# Antibody Fv variants against a SnoaL-like domain

The target is a SnoaL-like domain from Arachnia propionica: MSDFRRKLAEFFDAENRRDWDNYREFLHPQVEWVLEEDVIKGRERYCETIVAAYAQSASRFRMHQMLEFEDGRRIATLLVDTDGRRSLDIFEFEDGLIRREWEYLLGCGADWNGRSLSYGRGQEDAGEIPL

The starting Fv is: VH: EVQLVQSGAEVKKPGASVKVSCKASGYKFTLLPMHWVRQAPGQGLEWIGGIFFVIDKTKYRQKFQGRVTMTADTSTSTVYMELSSLRSEDTAVYYCARGMPLNGYPLLYSPLEVWGQGTLVTVSS VL: DVQVTQSPSSLSASVGDRVTITCRSSQSLINGRDINDLSWYLHKPGKAPQLLIYEASKRASGVPDRFSGSGSGTDFTLTISSLQPEDFATYYCMQNRSKPYTFGQGTKVEIK

Modelled complex:
């Protein structure tokens, strides 16, 4: 596992455990969280926002898929939460810390009888990843 | 306990300006957005705009753009709404309202959970 | 802008009646988390509005069980299962999916 893959796995584990002290150590002081057309800037605002988002929630998530960019700086992840909701998150590293995260919400992708309806062979394959 | 306390009633003439204050307590002031909503006599509720601290933006309904300014003083945990070029149809009760903290979002699209007591602004010629 | 329209504009009912109010949106209110960004408020003259229902169907803290919300996408319903004397008020739906937030025109519930 690359150093950044290991760091992301630990970052997600800290988030799922609500270990916010450890969590913040993965974030660059000038981290940016990009959501559609809005940007949350700075580690303090990032942390305050994520803590508040989980204040009334026991939701957890796991990384379903991870793809590294050839530039050695960015990693794309497909995340799935305990309600079956999915997101595509692209992480950019600078100085060994998360410098920027783009988050794209993908909705619910559960299938009946444990089969994935969203990942079948065909035109809806999510094989296109930002470079 | 979360509270929003607004300034008192105002009587203004057409063409004047009014500045209504909303003092927040009981939570981290800069974490959650603050909105303004009004109700004119015999009318429904109307969203005016809001301050979204986490993204350093104010957003206004288009019909108020150019006449409304929303500001905050973080040292006193107070939000202000200033409405200029007042008309008789601006007579209304003005409410501040704080956005609800919700799961998994950066708190930008939440419903209006906590409301101030309202401020009557009367514009009469 | 997203438009929301309530029906009826007013109704008369007795204590104990079941009351339903509908809200229709010009666009889907389902967000990227597959949640409906539709909320319901109660408003009495001289008092601040009160949040009743959020995310189409979740009761806000302290709201009695007789209030329930349902629906998805563009069509939503507020139900009061057994009307109480304190429930005579004007009810508003609001979409919080996009800016500007928009309210329905209101439904006034009056004693018969």
């Amino acid at each position: 596992m690359s150093d950044f893959r290991r760091k992301l796995a630990e970052f997600f584990d800290a988030e799922n455990r609500r270990d916010w002290d450890n969590y913040r150590e993965f974030l660059h002081p000038q981290v940016e969280w990009v959501l559609e057309e809005d940007v949350i800037k700075g580690r303090e605002r990032y942390c305050e926002t994520i803590v508040a988002a989980y204040a009334q929630s026991a939701s957890r998530f796991r990384m379903h898929q991870m793809l590294e960019f050839e530039d050695g700086r960015r990693i794309a992840t497909l995340l799935v939460d305990t309600d079956g909701r999915r997101s595509l998150d692209i992480f950019e590293f600078e100085d060994g810390l998360i410098r920027r995260e783009w988050e794209y919400l993908l909705g619910c992708g559960a299938d009946w009888n444990g089969r994935s309806l969203s990942y079948g062979r065909g035109q809806e394959d999510a094989g296109e990843i930002p470079l | 306990e979360v509270q929003l306390v607004q300034s008192g009633a105002e009587v203004k003439k057409p063409g004047a300006s009014v500045k209504v204050s909303c003092k927040a307590s009981g939570y981290k002031f800069t974490l959650l957005p603050m909105h303004w909503v009004r109700q004119a006599p015999g009318q429904g509720l109307e969203w005016i705009g809001g301050i979204f601290f986490v993204i350093d933006k104010t957003k206004y309904r288009q019909k108020f753009q150019g006449r409304v300014t929303m500001t905050a003083d973080t040292s006193t945990s107070t939000v202000y709404m200033e409405l200029s070029s007042l008309r008789s149809e601006d007579t209304a009760v003005y409410y501040c309202a704080r956005g609800m903290p919700l799961n998994g979002y950066p708190l930008l699209y939440s419903p209006l959970e906590v409301w101030g007591q309202g401020t009557l602004v009367t514009v009469s010629s | 802008d997203v438009q929301v329209t309530q029906s009826p504009s007013s109704l008369s009912a007795s204590v104990g009646d079941r009351v339903t109010i509908t809200c229709r949106s010009s666009q889907s209110l389902i967000n990227g988390r597959d949640i409906n960004d539709l909320s319901w408020y109660l408003h009495k003259p001289g008092k601040a509005p009160q949040l009743l229902i959020y995310e189409a169907s979740k009761r806000a803290s302290g709201v009695p069980d007789r209030f329930s919300g349902s629906g998805s996408g563009t069509d939503f319903t507020l139900t009061i299962s057994s009307l109480q004397p304190e429930d005579f008020a004007t009810y508003y739906c609001m979409q919080n999916r996009s800016k500007p937030y928009t309210f329905g025109q209101g439904t006034k519930v009056e004693i018969k």

Every structure and outcome here comes from computational prediction, with nothing measured in an assay.

1. We begin with L:G32K (H: and L: mark the heavy and light chains, target residues have no prefix, and each chain is numbered sequentially). This CDR-L1 glycine makes a backbone hydrogen bond with G107. Given the replacement, the model expects essentially unaltered binding, so the start remains the running best. Lysine keeps that bond, touches target L105 and forms a salt bridge with E36, to no evident benefit.

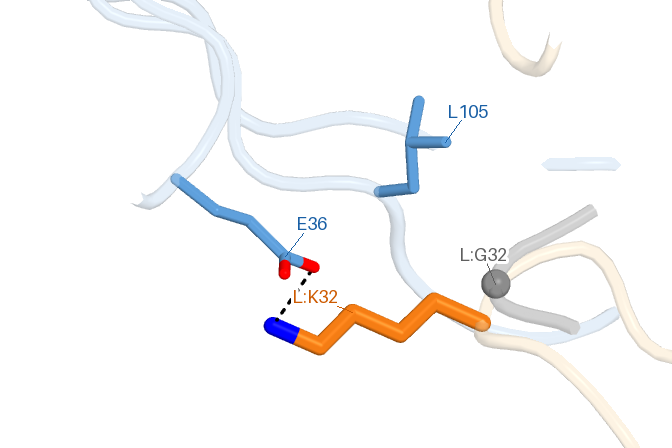
L:G32K beside target E36 and L105, with the old residue gray, the new orange and the target blue. Here and below, any dashes link polar atoms that lie close in one sampled model; the description keeps to bonds found in a majority of the models.

2. Next come H:I55Y, H:P106L and L:R33V. The isoleucine rests against D38, the proline has no stable contact, and the arginine pairs with D81 while engaging R85 and target L105. Carrying these replacements, the Fv is predicted to be severely impaired in binding relative to the running best. The model cannot place it reliably; losing the arginine's interactions is one plausible cause.

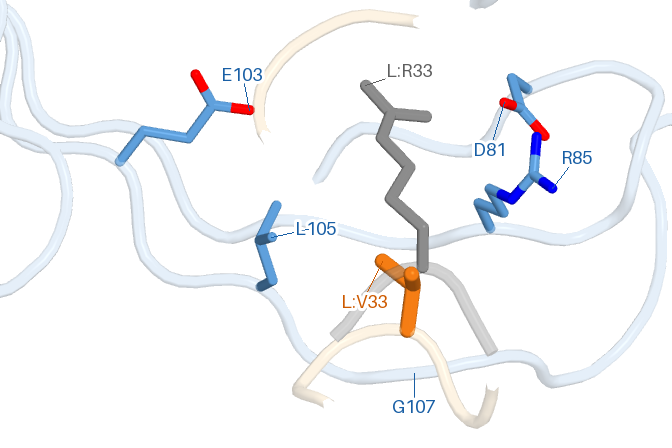
L:R33V with target D81, R85, E103, L105 and G107.

3. This design combines H:I55T, H:P101G, L:R33F and L:D34G. H:I55 and L:R33 have the contacts just described, H:P101 grazes A52, and L:D34 lies against C108. Under these replacements, modelled binding is far worse. The pose is uncertain, but two new glycines may loosen the loops, and the arginine is again missing.

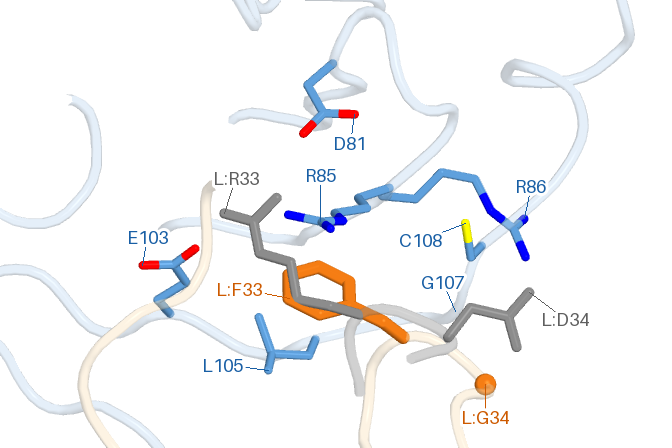
L:R33F and L:D34G near target D81, R85, L105 and C108.

4. Now take H:P101Q, H:P106Y and L:I30L. Of the original residues, only H:P101 reaches the target, brushing A52. This variant's predicted affinity is far lower than that of the running best. No dependable pose emerges, and the old contacts explain little; perhaps removing both prolines disturbs the shape of CDR-H3.

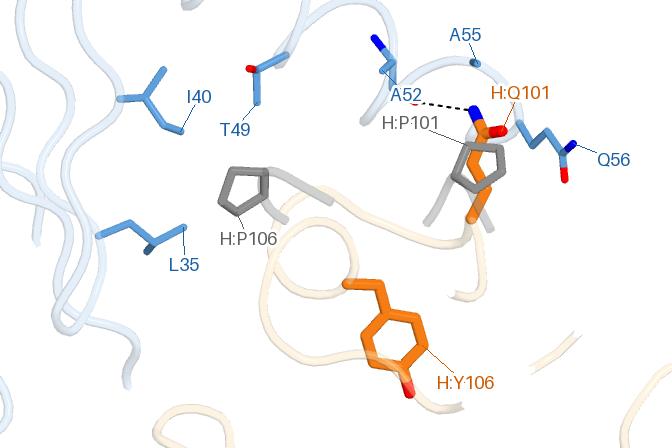
H:P101Q and H:P106Y near target L35, I40, T49 and A52.

5. We turn to H:T58I, H:G104M and L:N31D. The glycine skims A53, while the other two make no lasting contact. Upon these replacements, the complex is predicted to form more readily, and this becomes the running best. Methionine settles against target W33, L35 and T49, although H:K59 and H:L108 lose contact with D38. Covering that largely nonpolar patch probably helps, but the other replacements, still without contacts, may contribute.

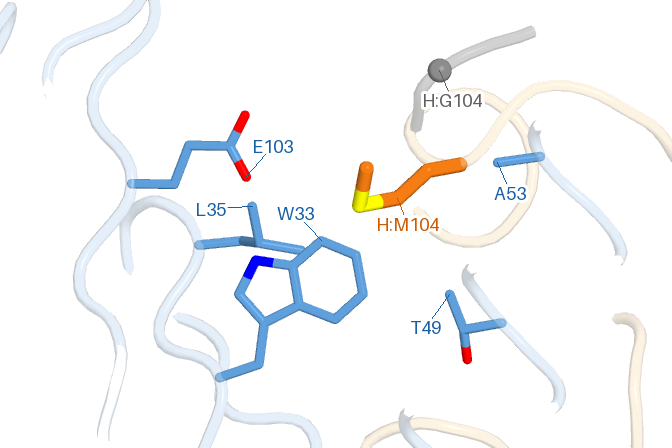
H:G104M with target W33, L35, T49 and A53.

6. Here H:P106V stands alone, replacing a proline with no regular target partner. The model reports impaired binding. Valine finds no partner either, and H:L108 regains D38, so the contacts do not explain the decline.

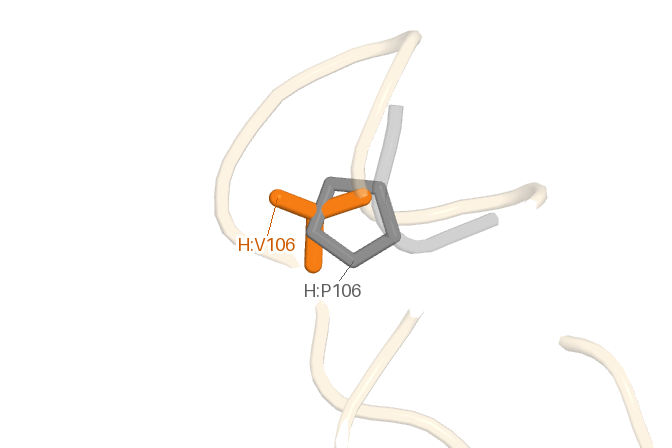
H:P106V, with no target residue near enough to draw.

7. Consider H:N103M, H:L108V and L:I35W. The asparagine lightly touches A53, the leucine leans on target L35, and the isoleucine just reaches R85. Given these three, the model expects diminished binding. Methionine and tryptophan sit more fully against A53 and R85, respectively, while valine only grazes D38. Losing the leucine's nonpolar contact may outweigh those gains.

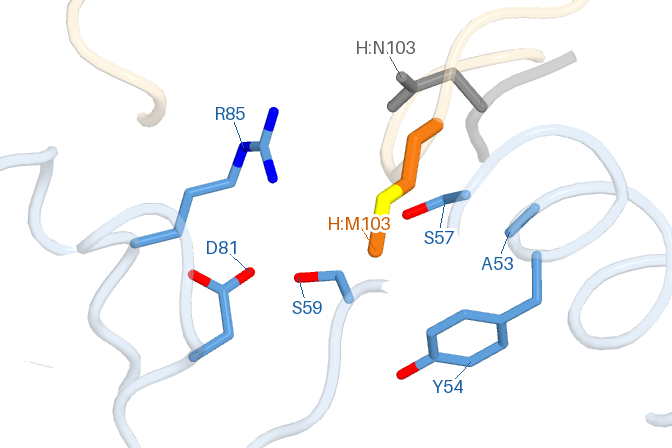
H:N103M near target A53, Y54 and S57.

8. The replacements here are H:L31Y, H:V54L, H:Y105K and H:L107S. The original side chains meet target A52, I40, L105 and T49, respectively, and the tyrosine also hydrogen-bonds to E103. Carrying all four, the Fv is predicted to bind far more weakly than the running best. Its placement is unreliable, and with so much packing altered together we cannot single out a cause.

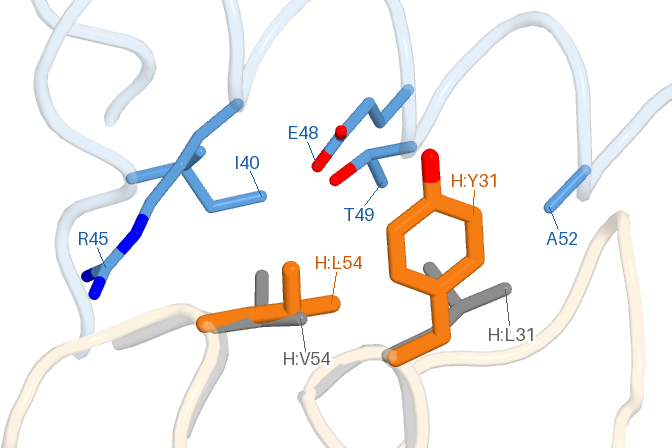
H:V54L and H:L31Y with target I40, R45, E48, T49 and A52.

9. Now we have H:Y109F, L:R33L and L:R97K. The tyrosine hydrogen-bonds to E36 and D38, L:R33 has a backbone hydrogen bond with R85, and L:R97 brushes E36. Under this combination, computed binding is far worse. There is no trustworthy pose to inspect, but phenylalanine lacks the hydroxyl that suits those carboxylates, and removing L:R33 is again a suspect.

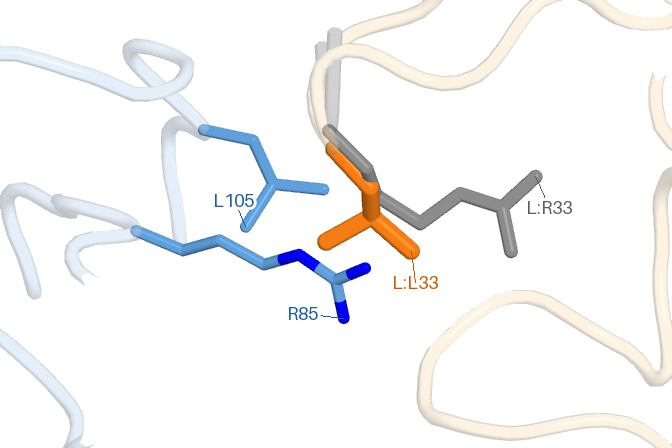
L:R33L beside target R85 and L105.

10. L:P100I replaces a CDR-L3 proline that has no persistent target contact. This variant's predicted affinity is far higher, making it the running best. Isoleucine also stays off the target, but neighbouring L:K99 gains salt bridges with E36 and E37, and H:Y109 now presses against D38. The effect seems indirect: removing the proline may let the loop present its lysine to this acidic stretch.

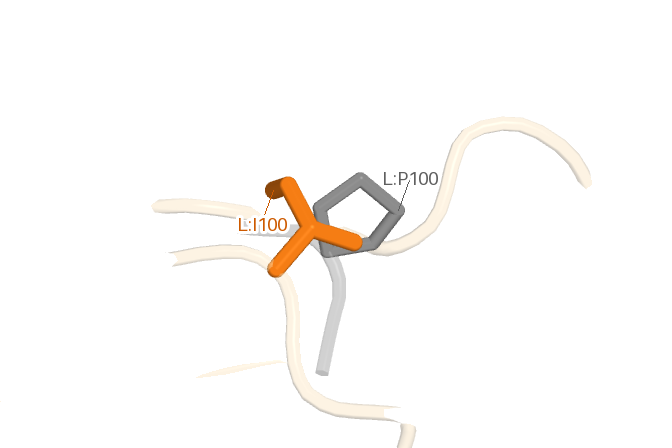
L:P100I, with no target residue near enough to draw.

11. Next are H:D56E, H:N103T, H:M104G and H:L107Q. The aspartate pairs with R45, the asparagine skims A53, the methionine rests on W33, and the leucine covers T49, A52 and A53. Upon these replacements, the complex is expected to form about as readily, so the running best stands. Glutamate keeps the salt bridge, threonine meets Q56, glycine makes a backbone hydrogen bond with A53, and glutamine has no stable partner. H:P106 now contacts W33 and T49, and H:V54 reaches R45, so gains and losses may cancel.

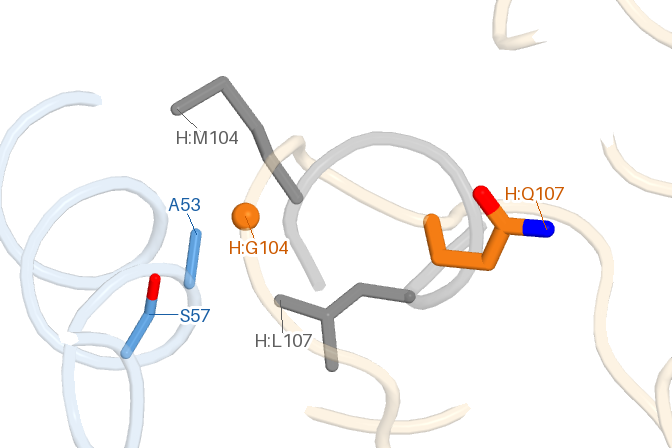
H:M104G and H:L107Q with target A53 and S57.

12. This design brings together H:M104G, H:P106V, H:L107K and H:L112I. Beforehand, H:M104 touches W33, H:L107 covers T49, A52 and A53, and the other two lack consistent contacts. The model reports improved binding, and we carry this forward as the running best. Glycine bonds to the A53 backbone, valine sits against W33 and T49, and lysine and isoleucine have no regular partners. H:L108 gains target L35 and D38, while L:R33 trades its R85 hydrogen bond for a salt bridge with E103. Why does H:P106V fare differently than in design 6? Possibly methionine must first vacate the W33 patch, though no design isolates that pairing.

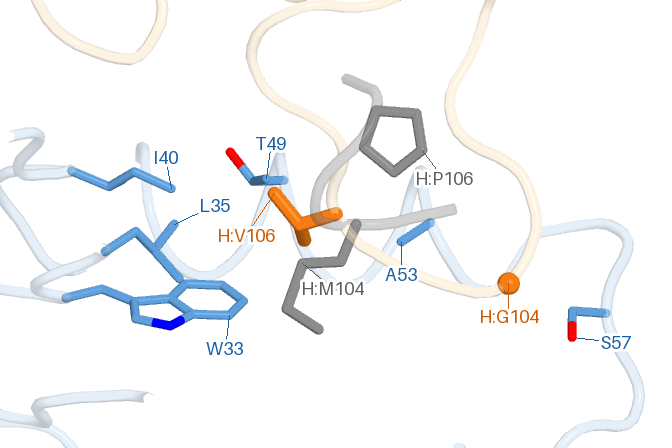
H:M104G and H:P106V near target W33, L35, T49 and A53.

13. Take H:D56W, H:L102F and H:Y109R. The aspartate pairs with R45, the leucine lies across A52 and A53, and the tyrosine rests against and hydrogen-bonds to D38. Given this set, the model expects diminished binding. Tryptophan scarcely reaches R45, phenylalanine adds T49, and arginine pairs with E36 as L:K99 loses that partner. Other contacts shift both ways, but giving up the R45 salt bridge and the D38 hydrogen bond plausibly costs more than is gained.

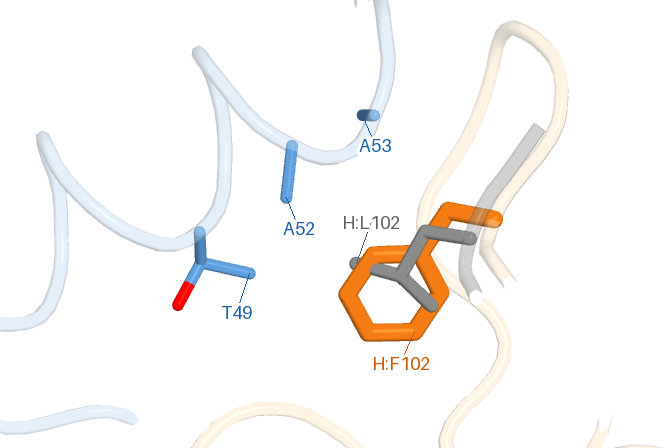
H:L102F with target T49, A52 and A53.

14. We now combine H:K28H, H:D56Q, L:D34Q and L:K99F. H:K28 pairs with E48, H:D56 with R45, and L:K99 with E36, E37 and D38, while L:D34 touches G107 and hydrogen-bonds to the C108 backbone. Carrying these, the Fv is predicted to be greatly impaired in binding relative to the running best. The model settles on no reliable arrangement, likely because several complementary charges disappear at once.

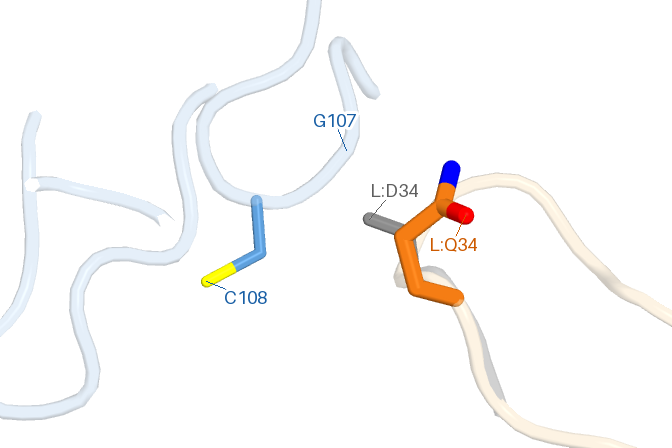
L:D34Q beside target G107 and C108.

The overall best is design 12, which has a confidently modelled interface and far better predicted binding than the start. It carries H:T58I, H:P106V, H:L107K, H:L112I, L:N31D and L:P100I, with H:G104 restored.

Its sequence is: VH: EVQLVQSGAEVKKPGASVKVSCKASGYKFTLLPMHWVRQAPGQGLEWIGGIFFVIDKIKYRQKFQGRVTMTADTSTSTVYMELSSLRSEDTAVYYCARGMPLNGYVKLYSPIEVWGQGTLVTVSS VL: DVQVTQSPSSLSASVGDRVTITCRSSQSLIDGRDINDLSWYLHKPGKAPQLLIYEASKRASGVPDRFSGSGSGTDFTLTISSLQPEDFATYYCMQNRSKIYTFGQGTKVEIK

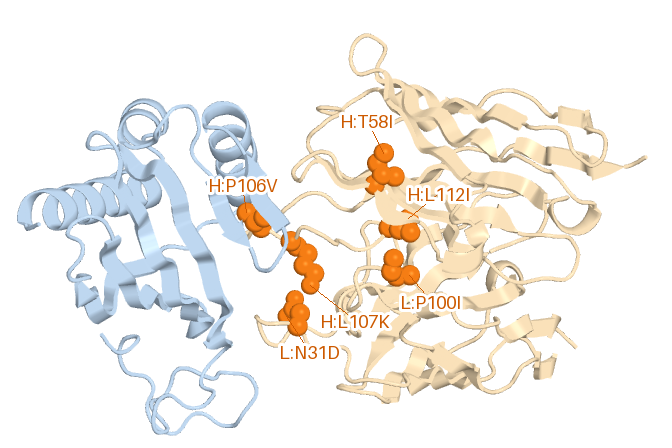
The final complex, with the target pale blue, the Fv pale orange and side chains that differ from the start as orange spheres.

So what does this target want? The predictions favor nonpolar CDR-H3 side chains over its largely nonpolar surface: H:V106 on W33 and T49, H:L108 on target L35, and H:L102 on A52 and A53, with glycine at H:104 apparently leaving room. Around these they favor complementary charges, with L:K99 and H:K57 facing the acidic stretch from E36 to D38, H:D56 facing R45, and H:K28 facing E48. They also favor the H:Y109 hydroxyl at D38, arginine at L:33 near E103, and, most clearly, isoleucine over proline at L:100.

The predictions discourage stripping those charges, shortening H:L108, or replacing H:P101, H:Y109 or L:R33, although that evidence comes entirely from combined replacements. They also caution against valine at H:106 while methionine occupies H:104.